# Fitting a helical minibinder to a nonpolar patch with a charged rim

This site on ribosomal RNA small subunit methyltransferase A from Ignavibacteriota poses a mixed chemical problem. Aromatic and aliphatic side chains lie among lysines, an arginine and a few acids, so a binder has to cover greasy surface while leaving the nearby charges paired or solvated.

Target sequence: MAIKSLKKFGQNYLIDRNIVQKMVRTLALKKSDSVLEIGPGKGFITKELVKAADSVTAVEIDTRVIEQLNKNFDNLIIHNKNITKINLEDLKLRPPIKVIGNIPFNITGDILFKLIENKKIISDAVLIVSLDIAKRITANYRTKEYGSLTVIMNYFATSKIIQKVSRNVFYPKPNIDSAILHLKFNKEEIKEIDNQFFIKVIKASFGNRRKTLNNSLRNSIFGHHDFNNSEISLSKRAEELELNDFLKLTRFIQELECKKQMK

Starting binder, 74 residues: MIEFDEDLTEDEKESDRMIVQLFLDAFIEALKEAEGTPEEIGEALIQELQEEGMDLAAKYFKQAVEYYKYLKKQ

All structures and binding effects described here are computed predictions, and none is an experimental finding. Each round applies three swaps to the incumbent, the best design so far, so an outcome belongs to the whole set. Swaps are always in the binder.

## Helix 1 and the charged rim

Round 1 changes glutamate 12 to leucine, glutamate 35 to arginine and glycine 53 to serine. Predicted binding is reduced. Binder Glu12 rests against target Arg17, whereas leucine finds no steady partner. In the loops, position 35 gives up a faint contact with target Met1, and position 53 still only grazes target Asp-free surface at Asn168. Binder Asp11 also loses its salt bridge to target Lys51, so weaker pairing along the rim may be the cost.

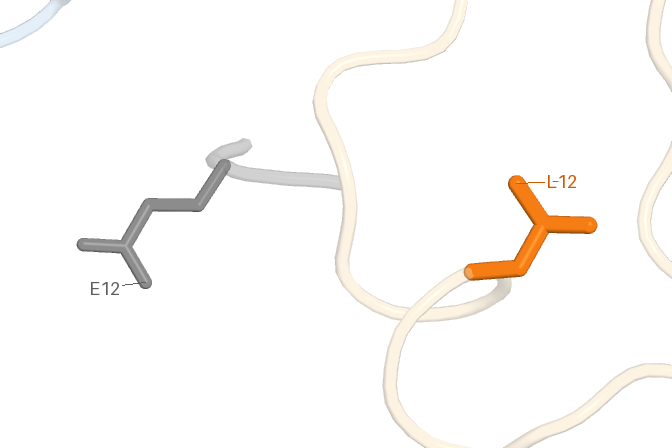
Glutamate 12 to leucine, with the old binder overlaid on the new pose, the old side chain gray and the new orange; target residues, blue in close-ups, are too distant to appear here. Here and below, any dashes link polar atoms that lie close in one sampled model; a bond that most other predictions lack is treated as absent in the text.

Round 2 takes aspartate 11 to glutamate, aspartate 16 to asparagine and methionine 18 to asparagine. The predicted loss is large, and the binder cannot be placed reliably. In the incumbent, Asp11 pairs with target Lys51, Asp16 pairs with target Arg17, and Met18 covers target Gly43, Phe44 and Lys47. The asparagines remove both a charge and a flexible nonpolar cover, either of which could matter.

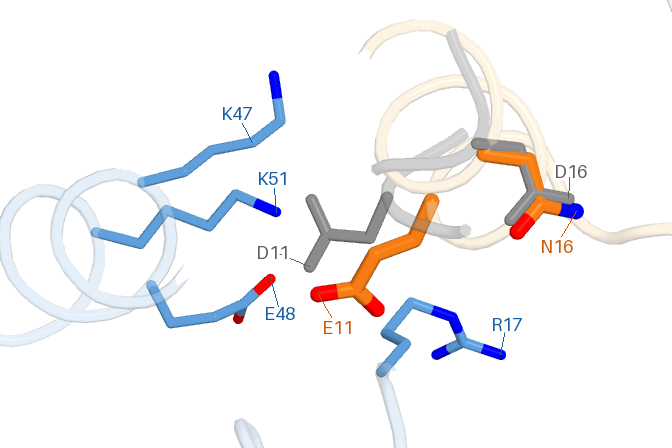
Aspartate 11 to glutamate and aspartate 16 to asparagine, with target Arg17, Lys47, Glu48 and Lys51.

Round 3 combines aspartate 11 to glutamate, isoleucine 19 to phenylalanine and tyrosine 60 to histidine. It ranks lower. Binder Phe19 reaches beyond target Ile15 and Phe44 to Asp16 and Arg17, and binder His60 gains a hydrogen bond to the backbone of target Ile15. However, the longer acid at 11 no longer bridges to target Lys51. That loss, or crowding by the new phenyl ring, may outweigh the added contacts.

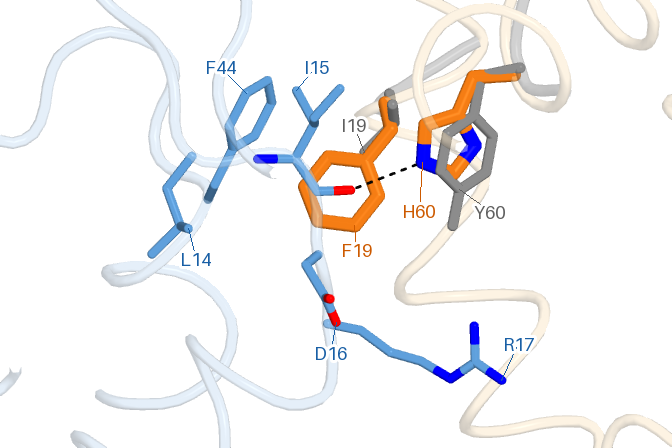
Isoleucine 19 to phenylalanine and tyrosine 60 to histidine, beside target Ile15, Asp16, Arg17 and Phe44.

## The target's N-terminal segment

Round 4 changes leucine 8 to isoleucine, glutamate 48 to tryptophan and phenylalanine 61 to valine. Computed binding goes down. Binder Glu48, on helix 2, hydrogen-bonds to the backbone of target Ile3; tryptophan lacks its acceptor oxygens and lies against target Lys7 instead. On helix 3, the small valine loses the contact that Phe61 makes with target Leu6, while loop position 8 stays peripheral. The hold on this segment probably loosens.

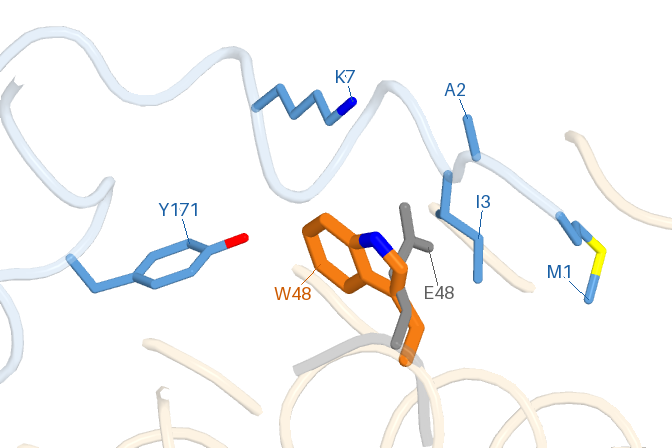
Glutamate 48 to tryptophan, near target Met1, Ala2, Ile3, Lys7 and Tyr171.

## The central nonpolar patch

Round 5, still built on the starting design, takes phenylalanine 23 to asparagine, leucine 49 to isoleucine and tyrosine 60 to arginine. The calculation strongly disfavors it and yields no trustworthy complex. The incumbent's Phe23 lies against target Ile15 and Tyr171, and its Leu49 against target Ile3. A small amide is probably a poor substitute for that ring, and the new arginine could also repel target Arg17.

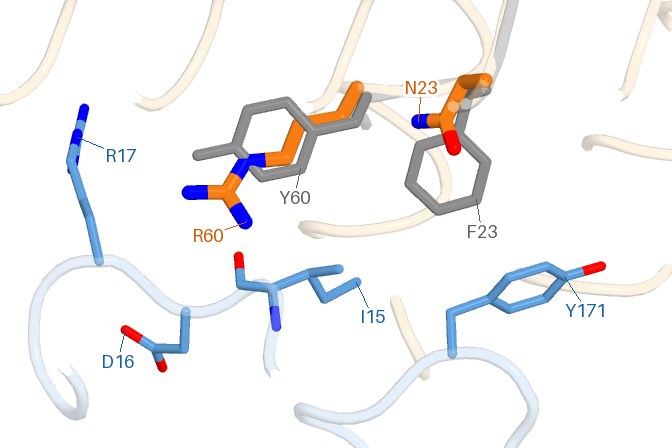
Phenylalanine 23 to asparagine and tyrosine 60 to arginine, overlaid on the incumbent's pose by target Ile15, Asp16, Arg17 and Tyr171.

In round 6, the swaps are aspartate 16 to alanine, leucine 22 to glycine and glutamate 33 to aspartate. Predicted binding falls sharply, leaving the binder's position uncertain. Binder Leu22 nestles among target Phe9, Tyr13, Lys42 and Phe44. Glycine would leave that space empty and tends to destabilize a helix. The other swaps remove the acid paired with target Arg17 and shorten the one paired with target Lys8.

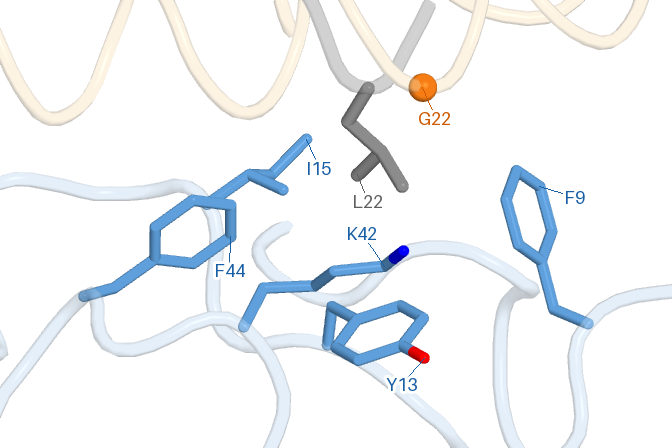
Leucine 22 to glycine, overlaid on the incumbent's pose among target Phe9, Tyr13, Ile15, Lys42 and Phe44.

Round 7 changes phenylalanine 23 to serine, isoleucine 41 to tyrosine and glutamate 52 to tryptophan. This variant ranks far lower, with no dependable binding geometry. Serine is unlikely to cover target Ile15 and Tyr171 as the ring does. On helix 2, tryptophan cannot reproduce the salt bridge from binder Glu52 to target Lys173, and tyrosine adds bulk where binder Ile41 meets target Met1.

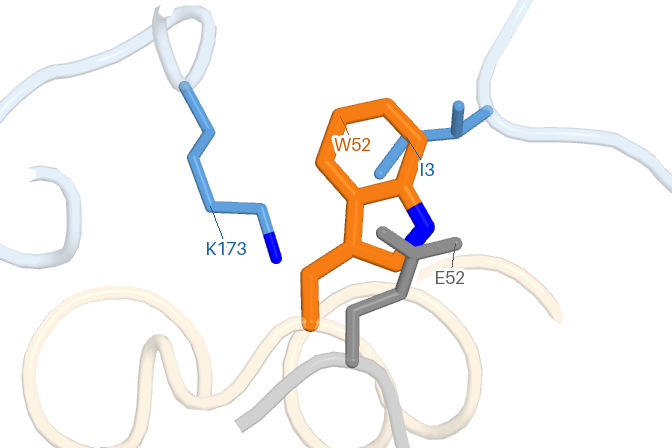
Glutamate 52 to tryptophan, overlaid on the incumbent's pose beside target Ile3 and Lys173.

Round 8 brings phenylalanine 23 to leucine, glutamate 35 to phenylalanine and alanine 57 to valine. A large predicted loss follows, and the pose is unresolved. Positions 35 and 57 only brush the target in the incumbent. Leucine keeps position 23 nonpolar, so target Ile15 and Tyr171 may need a broad, flat ring there, although the accompanying swaps prevent a firm conclusion.

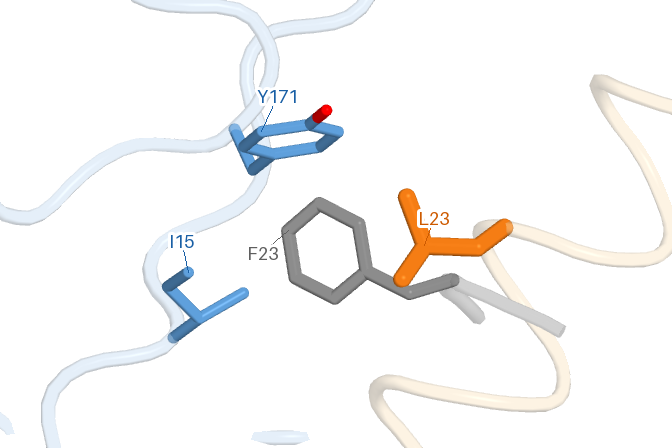
Phenylalanine 23 to leucine, with target Ile15 and Tyr171.

Round 9 takes serine 15 to aspartate, leucine 22 to methionine and tyrosine 60 to aspartate. Computed binding drops steeply, and no convincing placement emerges. Binder Ser15 hydrogen-bonds to target Lys47, while binder Tyr60 skirts target Ile15 and Arg17. The new acids might be costly to bury even near positive charges, and unbranched methionine may fit the target's aromatic cluster less snugly than leucine.

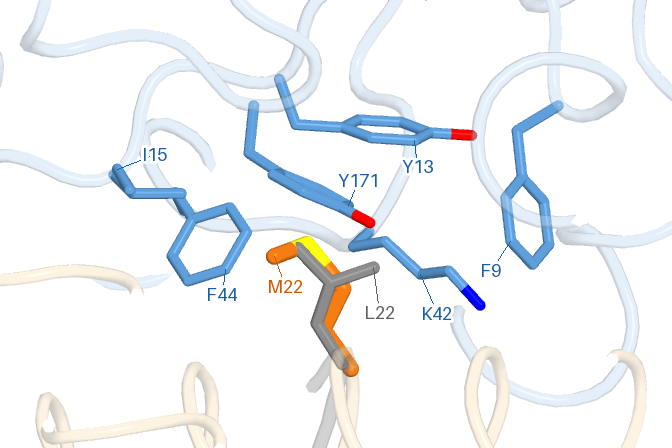
Leucine 22 to methionine, among target Phe9, Tyr13, Ile15, Lys42, Phe44 and Tyr171.

Round 10 combines methionine 18 to tyrosine, leucine 22 to tyrosine and alanine 57 to leucine. It is heavily disfavored by the calculation, without a reliable pose. Binder Met18 and Leu22 sit a helical turn apart and share target Phe44, while binder Ala57 lies near target Ile15 and Tyr171. Every swap adds bulk, which suggests overcrowding.

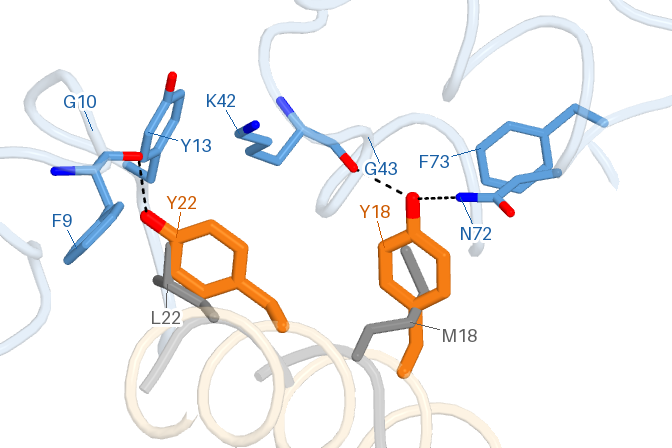
Methionine 18 to tyrosine and leucine 22 to tyrosine, near target Phe9, Tyr13, Lys42, Gly43 and Phe73.

Round 11 changes leucine 8 to alanine, phenylalanine 23 to tyrosine and alanine 44 to leucine. Predicted binding is greatly reduced. Binder Tyr23 keeps the contacts with target Ile15 and Tyr171, position 8 remains marginal, and position 44 loses target Met1. Binder Asp5 even gains a salt bridge to target Arg17. These contacts do not explain so large a loss, though burying the tyrosine hydroxyl is one possible cost.

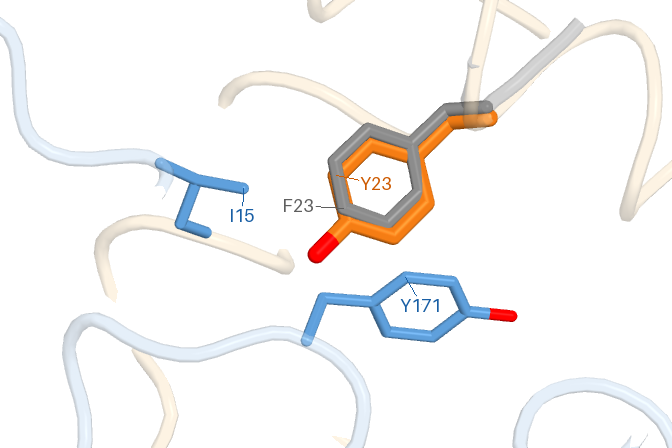
Phenylalanine 23 to tyrosine, against target Ile15 and Tyr171.

Round 12 tries aspartate 16 to tryptophan, leucine 22 to alanine and glutamate 35 to tryptophan. The result ranks far below the incumbent and has no well-defined docking. Tryptophan at 16 cannot form the salt bridge to target Arg17, and alanine offers little to target Phe9, Tyr13 and Phe44. Smaller, larger and similarly sized replacements for binder Leu22 all accompany large predicted losses, hinting that shape matters there.

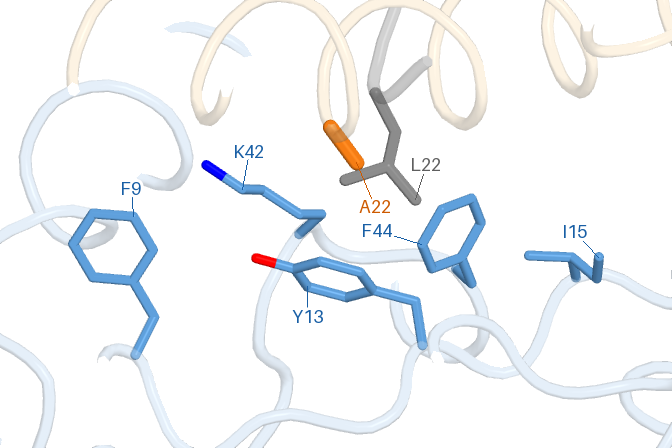
Leucine 22 to alanine, among target Phe9, Tyr13, Ile15, Lys42 and Phe44.

## The acids along helix 1

Round 13 takes glutamate 12 to aspartate, glutamate 33 to aspartate and glutamate 35 to leucine. Computed binding goes far down, and the bound arrangement is uncertain. The incumbent's Glu12 reaches target Arg17 and its Glu33 reaches target Lys8, so shorter acids may fall short. Aspartate also supports a helix less well than glutamate. The old contacts alone hardly account for the size of the effect.

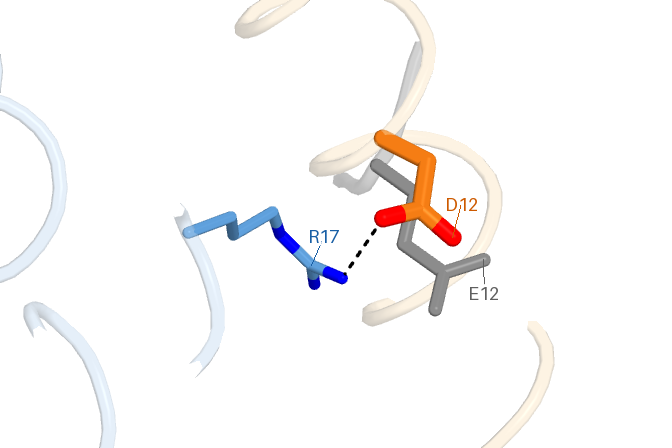
Glutamate 12 to aspartate, beside target Arg17.

In round 14, the swaps are aspartate 11 to glutamine, aspartate 16 to glutamate and alanine 44 to isoleucine. They give a predicted loss. Binder Gln11 replaces a like-charge encounter with target Glu48 by a hydrogen bond, but gives up the salt bridge to target Lys51. Binder Glu16 still pairs with target Arg17. Position 44 loses target Met1, and binder Ser15 loses its hydrogen bond to target Lys47, so relieving the repulsion apparently does not cover the costs.

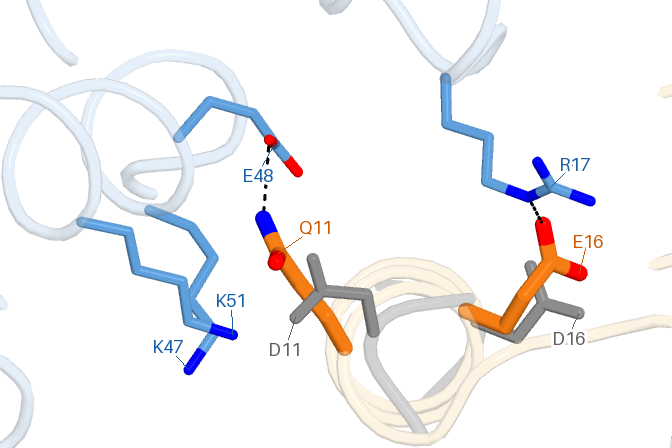
Aspartate 11 to glutamine and aspartate 16 to glutamate, with target Arg17, Lys47, Glu48 and Lys51.

## Around target Leu6, Tyr171 and Lys173

Round 15 changes leucine 45 to alanine, methionine 54 to glutamine and phenylalanine 61 to methionine. Predicted binding is improved, and this variant replaces the starting design as the incumbent. Position 45 has only glancing contacts before and after. Binder Gln54 stays against target Lys173 but leaves Tyr171, and binder Met61 keeps the contact with target Leu6. Binder Glu52 now forms its salt bridge with target Lys7. A polar loop residue may suit the neighboring lysine, and slimmer side chains may let the target's N-terminal segment settle.

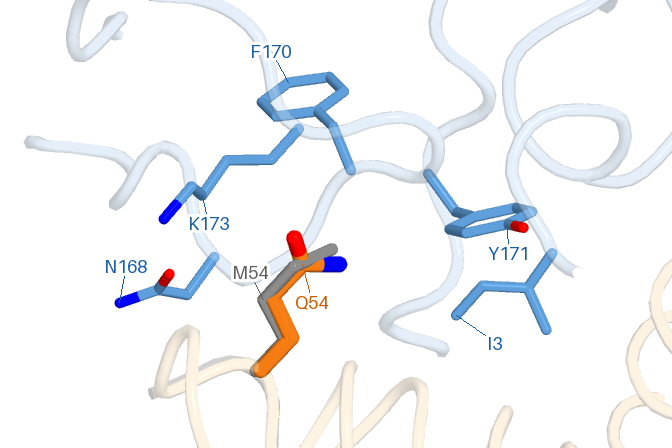
Methionine 54 to glutamine, near target Ile3, Asn168, Phe170, Tyr171 and Lys173.

Round 16 adds glutamate 12 to leucine, phenylalanine 27 to alanine and leucine 49 to phenylalanine to that new incumbent. The calculation strongly disfavors the set and cannot settle on a pose. Binder Phe27 and Leu49 only skim target Leu6 and Tyr171, respectively. The same swap at 12 accompanies a milder loss in round 1, so the other two may disturb the binder's own core.

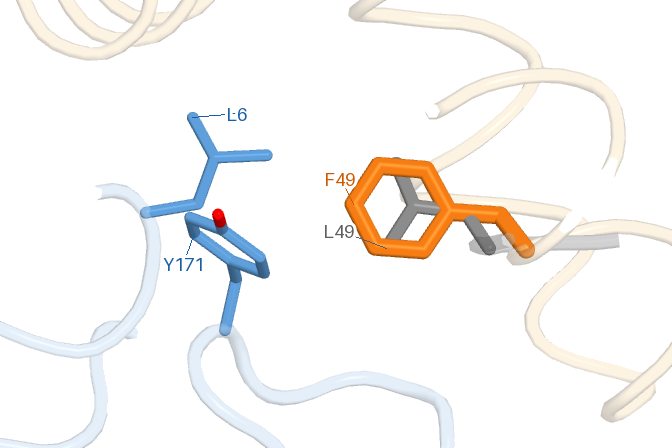
Leucine 49 to phenylalanine, overlaid on the incumbent's pose by target Leu6 and Tyr171.

Round 17 takes aspartate 11 to glutamate, alanine 57 to valine and methionine 61 to leucine. It ranks much lower. Binder Val57 makes fuller contact with target Ile15 and Tyr171, but position 11 loses its salt bridges to target Lys47 and Lys51. Binder Leu61 also drops away from target Leu6, and binder Glu52 from target Lys7. As in round 3, the extra methylene at 11 seems to misplace the charge.

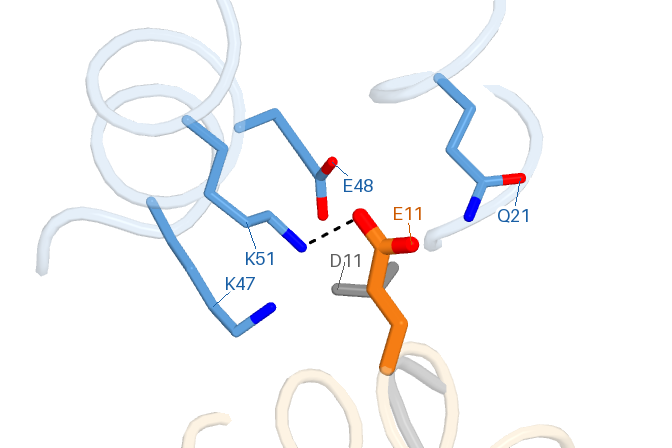
Aspartate 11 to glutamate, with target Gln21, Lys47, Glu48 and Lys51.

Round 18 combines isoleucine 19 to valine, alanine 26 to isoleucine and glutamate 52 to aspartate. Computed binding goes up, and these swaps are kept. Binder Val19 retains target Ile15 and Phe44, while binder Ile26 reaches target Tyr171 as well as Phe9, plausibly filling space that alanine leaves open. The shorter acid at 52 pairs with target Lys173 in place of Lys7. Binder Glu48 gains hydrogen bonds to the backbone of target Ala2 and Lys4. Together, these changes appear to outweigh the lost contacts of binder Leu22 with target Lys42 and binder Glu33 with target Lys8.

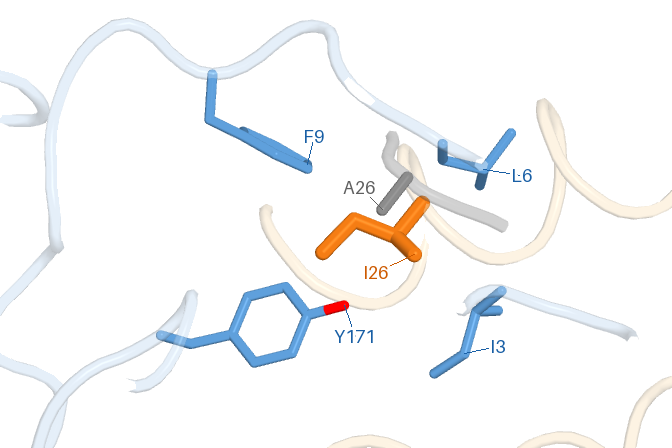
Alanine 26 to isoleucine, among target Ile3, Leu6, Phe9 and Tyr171.

## The whole interface

The best design overall carries the swaps from rounds 15 and 18. It ranks higher than the start, and its interface is predicted with confidence.

Final sequence: MIEFDEDLTEDEKESDRMVVQLFLDIFIEALKEAEGTPEEIGEAAIQELQEDGQDLAAKYMKQAVEYYKYLKKQ

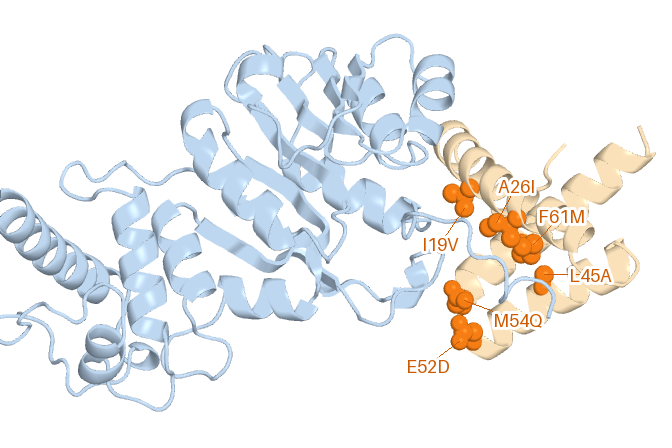
The final complex, with the target pale blue, the binder pale orange and side chains that differ from the start shown as orange spheres.

The predictions favor a closely fitted nonpolar stripe on helix 1. Binder Met18, Val19 and Leu22 gather around target Phe44, binder Phe23 covers target Ile15 and Tyr171, and binder Ile26 spans target Phe9 and Tyr171. Although no swap is tested alone, the pattern supports leucine at 22, a plain phenyl ring at 23 and branched aliphatic side chains at 19 and 26.

Around that stripe, they favor polar groups with suitable reach: binder Asp11 for target Lys47 and Lys51, binder Ser15 for target Lys47 and Glu48, binder Asp16 for target Arg17, and binder Asp52 for target Lys173. The binder's own Glu48 supplies hydrogen-bond acceptors to the target's N-terminal backbone. On this computed evidence, avoid hollowing out the stripe, adding polar groups or oversized rings to it, and lengthening or neutralizing the acid at 11.